Client: The target is adenylate kinase from the Patescibacteria group.
Target sequence: MKKILIFLGPPGSGKGTQAKKIAEKYNYGHISTGDLLRALQTKKKLTTEEKIALEQMKQGQLADDEIIYSLVFKEIDRYLKNGQGVVLDGTIRKVSQAQKFQEYFTAKKMADEALAVEIALPDEESFIRLAGRRVCSRCGEIIPATAGANAFFVCPKCGGELVTRADDDRAVVEKRVREQGNVPLKPIKEFYKALGALKSVDGRQTIQKVDEDVQKILHG
Starting binder: QESEDFEEFKREFVERMREILEESGGDGSMLGALFAEAIANAENEEYRDFLLDMYIDYAYDDDD

Predicted starting complex, target first:
């Protein structure tokens, strides 16, 4: 099984859910840029670069890409040194990042251990999932649009009130799908396809069926 | 009271984020300014940590 798994997919594809399932099942390190940055808030001793990143974010700015690379590569090294593989979730969002990570893997003589796994979903389905999903205000259960969320008056699990998330407004969702959907993903997918390092599964299935298909491609 | 004030602050801030996104047609450029101002004026570490967590969620996390 490849030691470096890169999960790709449009919003609402479930790529993060699948990445976490694989990481848990195979004892891979799950690495996300957001998690690394959140961890800085409670860290007792910060490096100079970590302090700079925190200050940039406090000013409503993105942290410098080079600082992000340093944090992510350090975390990859830690897991690999422990004999663990890694699952990258949301760390590669543009071609320049894909190129930078591939250069890093090549320098470590691990270029052949990287595999991109796409959870494929049409933009229309991405929009439907984000715009139509509901969340139980009592227990937090997510009721996806494909499960008939509009037909439920109360949470089928606990009877609590179902609500729409604050950032799931239709106008906001349209913009999000445009900016994070299949159009910006295409050049990233083409990069990995040209390397022979791209596999895809159909994201229009249940979580369980997608997980089964992901496991087949990892072992195939 | 302090716990209730913080919960109310969170709801109001999320609503303000939503208003800005609607007014801008989903353009997030105005959200950076909102976060910067809110973080600079945060009452204490609890408010600041909440705001930084939300900013990181907005800026770096993909939707599942």
């Amino acid at each position: 099984m490849k030691k470096i798994l890169i999960f790709l997919g449009p919003p609402g594809s479930g790529k993060g859910t699948q990445a976490k399932k694989i990481a848990e099942k195979y004892n891979y390190g799950h690495i996300s840029t957001g998690d690394l940055l959140r961890a800085l808030q409670t860290k007792k001793k910060l490096t100079t670069e970590e302090k700079i990143a925190l200050e940039q974010m406090k000013q409503g700015q993105l942290a410098d890409d080079e600082i992000i690379y340093s944090l992510v590569f350090k975390e990859i090294d830690r897991y690999l040194k422990n004999g663990q593989g890694v699952v990258l979730d949301g760390t590669i969002r543009k071609v320049s990042q894909a190129q930078k990570f591939q250069e890093y893997f090549t320098a470590k003589k691990m270029a052949d251990e990287a595999l991109a796994v796409e959870i494929a979903l049409p933009d229309e389905e991405s929009f439907i999932r984000l715009a139509g999903r509901r969340v139980c205000s009592r227990c937090g259960e997510i009721i996806p649009a494909t499960a008939g969320a509009n037909a439920f008056f109360v949470c089928p699990k606990c009877g609590g009130e179902l609500v729409t998330r604050a950032d799931d407004d239709r106008a906001v969702v349209e913009k999000r799908v445009r900016e994070q959907g299949n159009v910006p993903l295409k050049p990233i997918k083409e990069f990995y396809k040209a390397l022979g390092a791209l596999k895809s599964v159909d994201g229009r299935q249940t979580i369980q069926k997608v997980d089964e298909d992901v496991q087949k491609i990892l072992h195939g | 009271q302090e716990s209730e004030d913080f919960e109310e602050f969170k709801r109001e801030f999320v609503e303000r984020m939503r208003e800005i996104l609607e007014e801008s047609g989903g353009d997030g450029s105005m959200l950076g300014a909102l976060f910067a101002e809110a973080i600079a004026n945060a009452e204490n570490e609890e408010y600041r940590d909440f705001l930084l967590d939300m900013y990181i969620d907005y800026a770096y996390d993909d939707d599942d």

Consultant: All structures and binding outcomes here are computed predictions, not measurements.

Client: Say we engineer V14M, A36G and D57K into the binder. Val14 grazes target Ala166, Ala36 rests on target Gln59, and Asp57 salt-bridges target Arg38. Gain, loss or no real change?

Consultant: A predicted gain, making this the working design. Met14 has no steady partner, and Gly36 and Lys57 touch the target only lightly, so their contacts don't explain it.

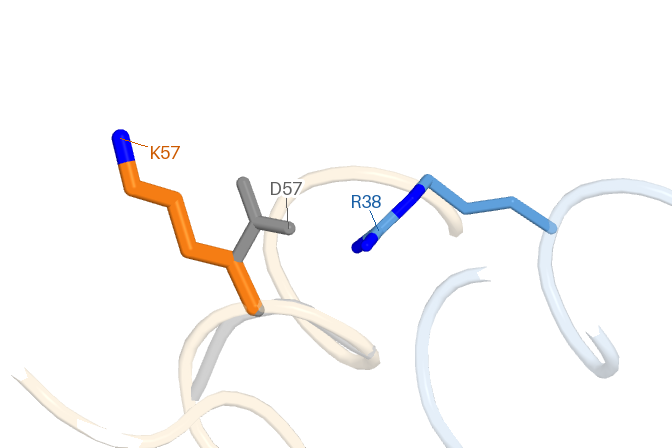
D57K beside target Arg38, with old side chains gray, new ones orange and target residues blue. Only one of the repeated predictions is pictured each time, with dashes for its possible hydrogen bonds; only those that persist from model to model count as bonds in the text.

Client: How does predicted binding shift with E22L, D53T, Y60F and D64T? Glu22 meets target Asp168, Asp53 grazes target Arg38, Tyr60 hydrogen-bonds to target Ala63's backbone, and Asp64 to the target's Gly12–Thr17 loop.

Consultant: It is predicted to shift sharply downward. Leu22 finds target Ala171 and Val172, but Phe60 lacks the bonding hydroxyl and Thr64 keeps just a backbone bond. That loop normally cradles nucleotide phosphates, so it probably prefers aspartate's negative charge.

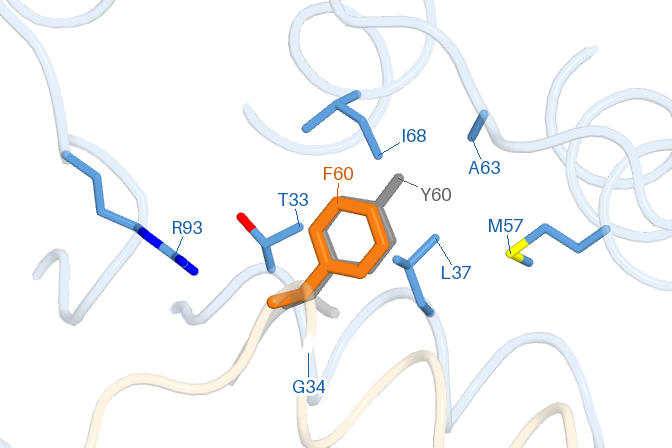
Y60F with target Thr33, Leu37, Ala63 and Ile68.

Client: Would you keep or drop L52F, D62L and D64K? Leu52 lies against target Gln41, Met57 and Lys58, Asp62 bridges target Lys15 and Arg93, and Asp64 holds the loop.

Consultant: Drop them; predicted binding suffers badly. Phe52 still packs, but Leu62 loses both bridges and Lys64 leaves the loop. Removing two acids from this positive pocket is the likely cost.

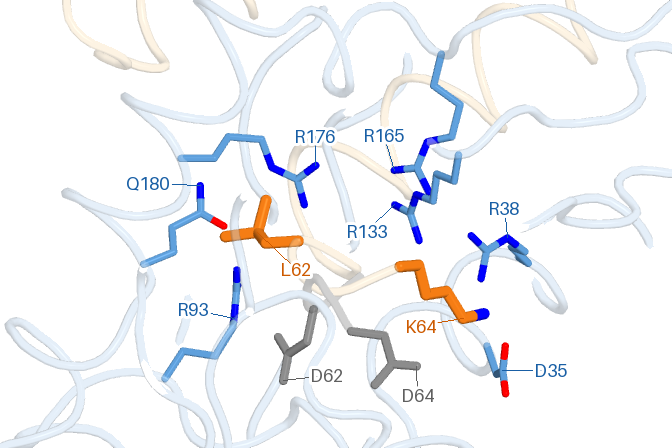
D64K and D62L near target Arg93, Arg133 and Arg176, with the old binder laid onto the new pose.

Client: Is weaker binding predicted for G32N, I39L, Y60F and D64V? Gly32 skims target Gln59 and Gly60, Ile39 touches target Lys58, and Tyr60 and Asp64 make their hydrogen bonds.

Consultant: Yes, much weaker binding is expected. Asn32 and Leu39 find packing partners, but Phe60 and Val64 make no hydrogen bonds, which probably matters more.

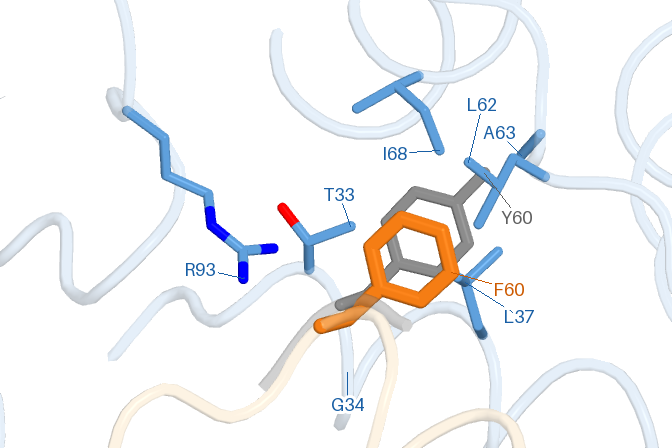
Y60F with target Thr33, Leu37, Leu62 and Ala63.

Client: Say we introduce G32Q, G36E and D49A. Both glycines skim target Gln59 and Gly60, and Asp49 brushes target Gln41. Gain or loss?

Consultant: A predicted loss. The contacts stay faint and offer no clear reason, though larger side chains may fit poorly where the binder's second helix passes the target.

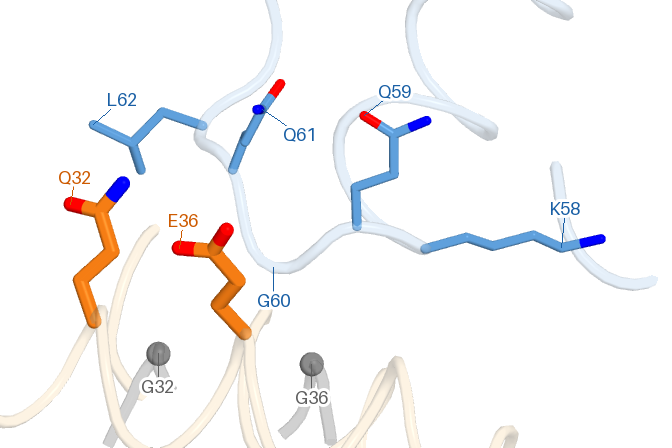
G36E and G32Q along target Lys58 to Leu62.

Client: Does predicted binding shift with E22R, R48E, F50W and Y58R? Glu22 faces target Asp168 and Arg48 faces target Lys58, both like-charge pairs. Phe50 and Tyr58 have no steady partners.

Consultant: It shifts upward in the prediction, and this becomes the working design. Arg22 rests on Asp168 and Glu48 bridges Lys58. Trp50 grazes target Arg138, while Arg58 sits near target Arg176. Relieving two repulsions plausibly outweighs adding one.

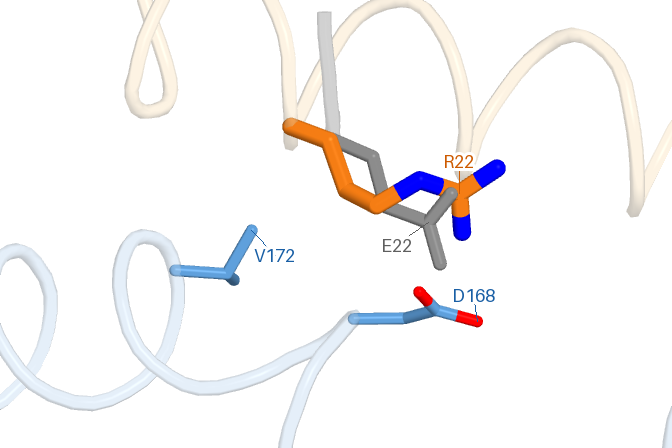
E22R with target Asp168 and Val172.

Client: Keep or drop K10Q, G32K and D62G? Lys10 leans on target Arg138, Gly32 skims target Gly60, and Asp62 bridges target Lys15 and Arg93.

Consultant: Drop them; modelled binding suffers. Gln10 keeps its contact and Lys32 packs against Gly60, but Gly62 cannot form either bridge, the likeliest cause.

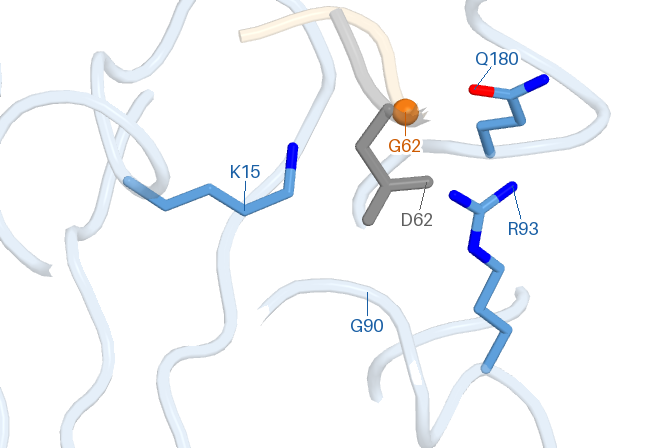
D62G with target Lys15 and Arg93.

Client: Are R11H, R18M and R22A expected to weaken binding? Arg11 sits near target Arg138, Arg18 brushes target Arg165, and Arg22 rests on target Asp168.

Consultant: No, comparable binding is expected, and the working design stays. His11 and Met18 make only light contacts, and Ala22 still touches Asp168. None of these arginines appears essential.

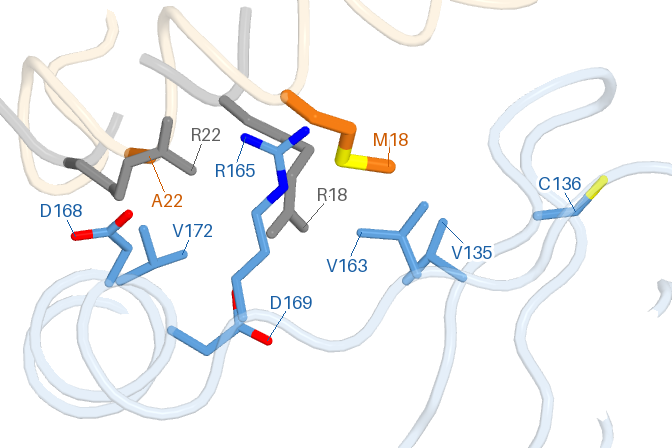
R18M and R22A near target Arg165, Asp168 and Asp169.

Client: Say we make R11Y, D27N, I56F and D64N. Arg11 neighbors target Arg138, Asp27 grazes target Lys175, Ile56 nestles among target Gly34, Leu37, Arg38 and Met57, and Asp64 holds the loop. Gain or loss?

Consultant: A large predicted loss, with no reliable placement of the binder, so new contacts can't be read. Crowding by Phe56 or the charge missing from Asn64 could be responsible.

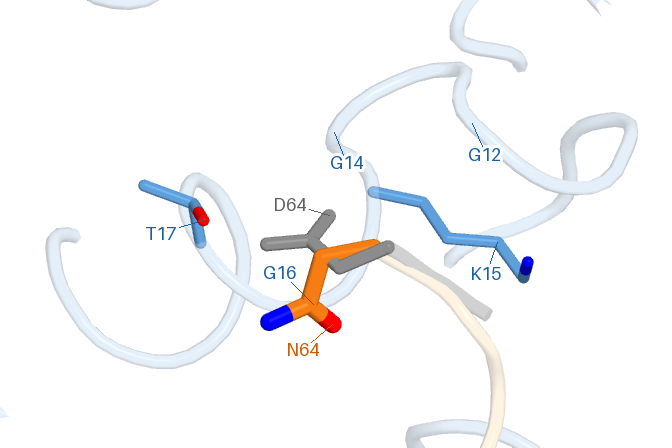
D64N with target Gly12, Gly14, Lys15, Gly16 and Thr17.

Client: How does modelled binding move with I39E, E48W, I56Y and D64N? Ile39 and Glu48 both meet target Lys58, Ile56 lies against target Leu37 and Met57, and Asp64 is in the loop.

Consultant: Far downward, by prediction, and again the binding geometry is uncertain. This design and the previous one both pair an aromatic at binder position 56 with Asn64, so those suspects can't be separated.

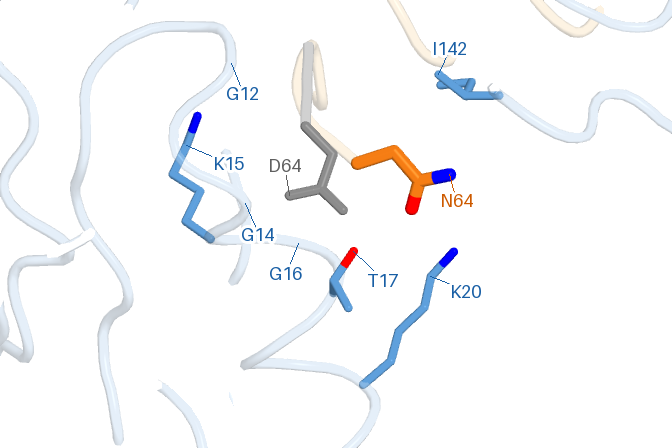
D64N with target Gly14 to Thr17, Lys20 and Ile142.

Client: Would you keep R58Y, Y60W, D62N and D63I? Arg58 neighbors target Arg176, Tyr60 bonds to target Ala63, Asp62 bridges target Lys15 and Arg93, and Asp63 bridges target Arg133 and Arg176.

Consultant: Drop them; predicted binding falls steeply. Tyr58, Trp60 and Ile63 all pack, and Asn62 bonds to target Asp89. That apparently cannot replace the tail's salt bridges and Tyr60's hydrogen bonds.

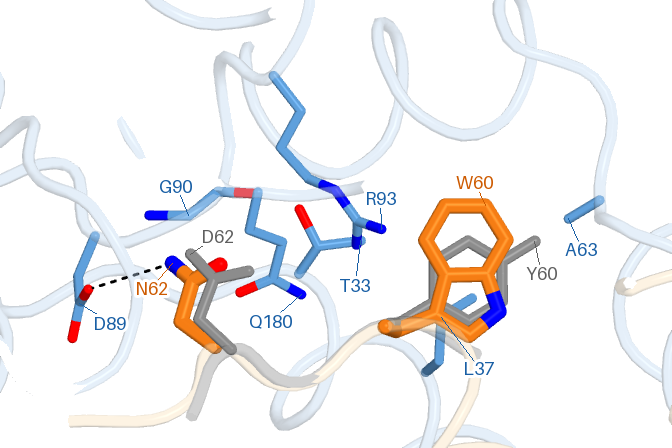
Y60W and D62N near target Thr33, Ala63, Asp89 and Arg93.

Client: Is weaker binding expected with R18N, G26Q, G32K and D63Y? Arg18, Gly26 and Gly32 graze target Arg165, Lys175 and Gly60 respectively, and Asp63 bridges its target arginines.

Consultant: Yes, weaker binding is predicted. Tyr63 packs widely, including on target Pro11 and Leu130, and adds hydrogen bonds, but the bridges vanish and binder Asp64 loses a backbone bond. Charge seems to matter more than bulk here.

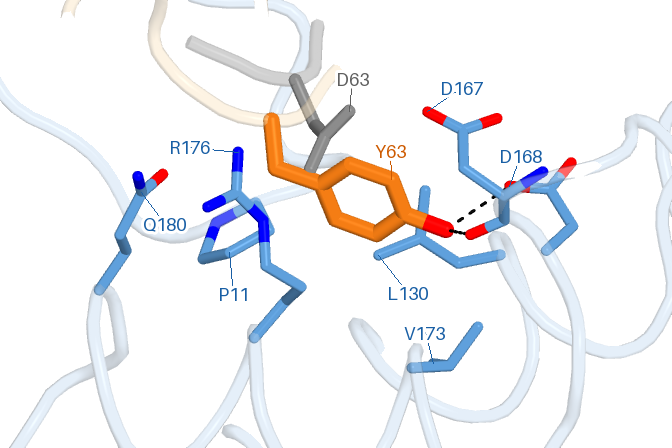
D63Y among target Pro11, Leu130, Asp167 and Arg176.

Client: Say we try K10R, R18M and E48A. Lys10 touches target Arg138, Arg18 brushes target Arg165, and Glu48 bridges target Lys58. Gain, loss or neither?

Consultant: No real predicted change, so we keep the working design. Arg10 and Met18 pack on those same partners, while Ala48 loses contact. Its bridge may be dispensable, or offset by a new one between binder Arg11 and target Glu161.

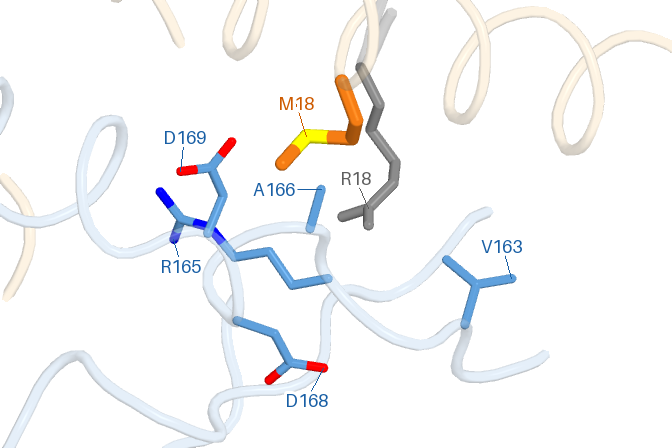
R18M near target Val163, Arg165 and Asp169.

Client: How does computed binding shift with R11L, L52F, I56A and R58E? Arg11 and Arg58 neighbor target Arg138 and Arg176 respectively, while Leu52 and Ile56 share the patch around target Met57.

Consultant: The prediction shows no real shift, and the working design stands. Leu11 has no steady partner and Glu58 bridges Arg176. Ala56 makes little contact, but Phe52 spreads onto target Leu37 and Arg38, perhaps compensating.

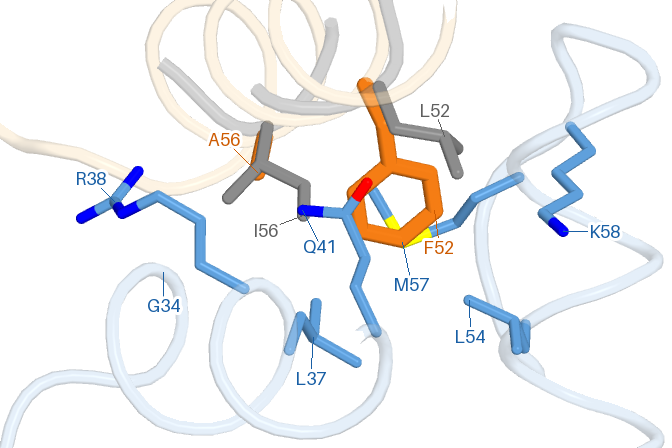
L52F and I56A with target Leu37, Arg38, Leu54 and Met57.

Client: Keep or drop E7I, R11E, D53E and Y55F? Glu7 bridges target Arg138, which Arg11 also neighbors. Asp53 grazes target Arg38, and Tyr55 bonds to the backbone of target Gly60 to Leu62.

Consultant: Keep them as the working design; predicted binding improves. Ile7 packs on Arg138, Glu11 takes over that bridge, and the longer Glu53 bridges Arg38. Phe55 loses its hydrogen bonds but still packs. Better charge pairing is the likely benefit.

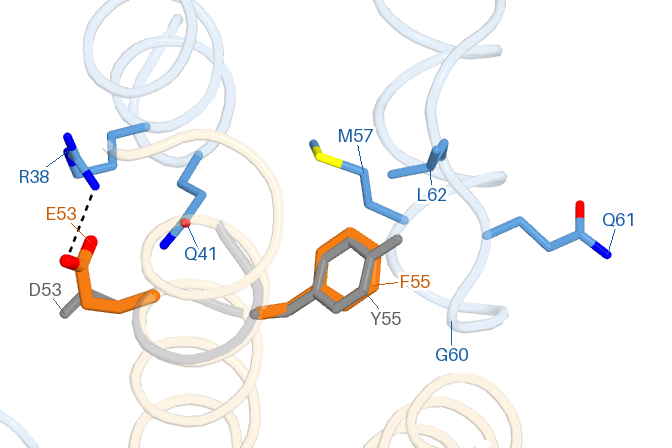
Y55F and D53E near target Arg38, Met57, Gly60 and Gln61.

Client: Is weaker binding predicted for I39L, I56V and D63T? Ile39 touches target Lys58, Ile56 reaches target Met57, and Asp63 bridges target Arg133 and Arg176.

Consultant: Yes, weaker binding is expected. Leu39 keeps its contact, but Val56 no longer reaches Met57, and Thr63 trades the bridges for hydrogen bonds. Either loss could contribute.

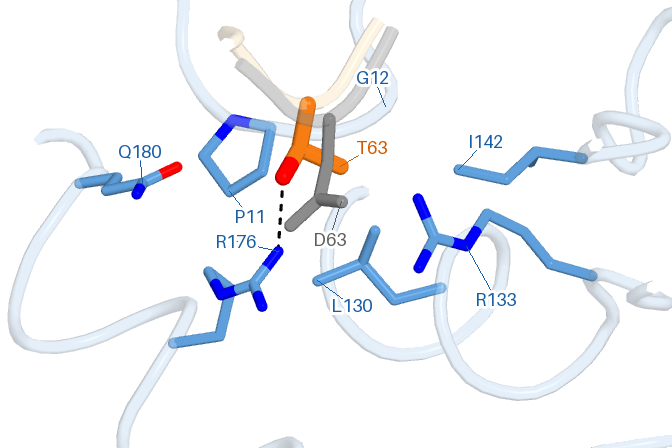
D63T with target Pro11, Leu130, Arg133 and Arg176.

Client: Which design is best overall?

Consultant: The one carrying V14M, A36G and D57K, then E22R, R48E, F50W and Y58R, then E7I, R11E, D53E and Y55F. It is predicted to bind far better than the start, with a confidently modelled interface.
Final binder: QESEDFIEFKEEFMERMREILRESGGDGSMLGALFGEAIANAENEEYEDWLLEMFIKRAYDDDD

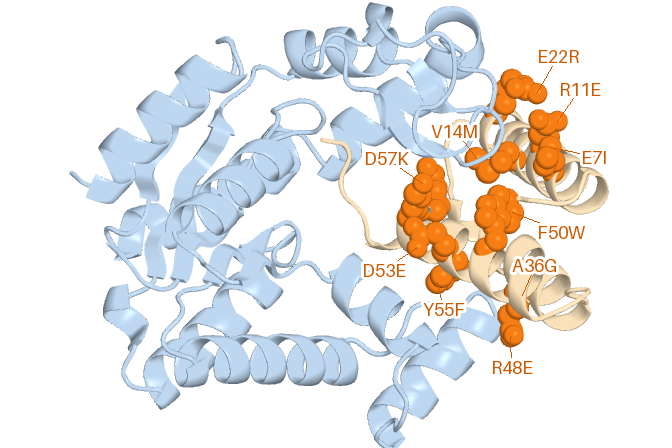
The final complex, with the target pale blue, the binder pale orange and changed side chains as orange spheres.

Client: What does this target want from a binder?

Consultant: Above all, the predictions favor an acidic tail: Asp62 for target Lys15 and Arg93, Asp63 for target Arg133 and Arg176, and Asp64 for the glycine-rich loop. Every design replacing one fares worse, though always alongside other changes.

On the binder's third helix, they favor hydrophobic packing from positions 52, 55 and 56 around target Met57, and Tyr60 with its hydroxyl reaching target Ala63. Glutamates at binder positions 11 and 53 suit target Arg138 and Arg38, while position 18 looks tolerant.

The predictions argue against trading tail charge for bulk and, less certainly, against aromatics at binder position 56 or larger residues in place of Gly32.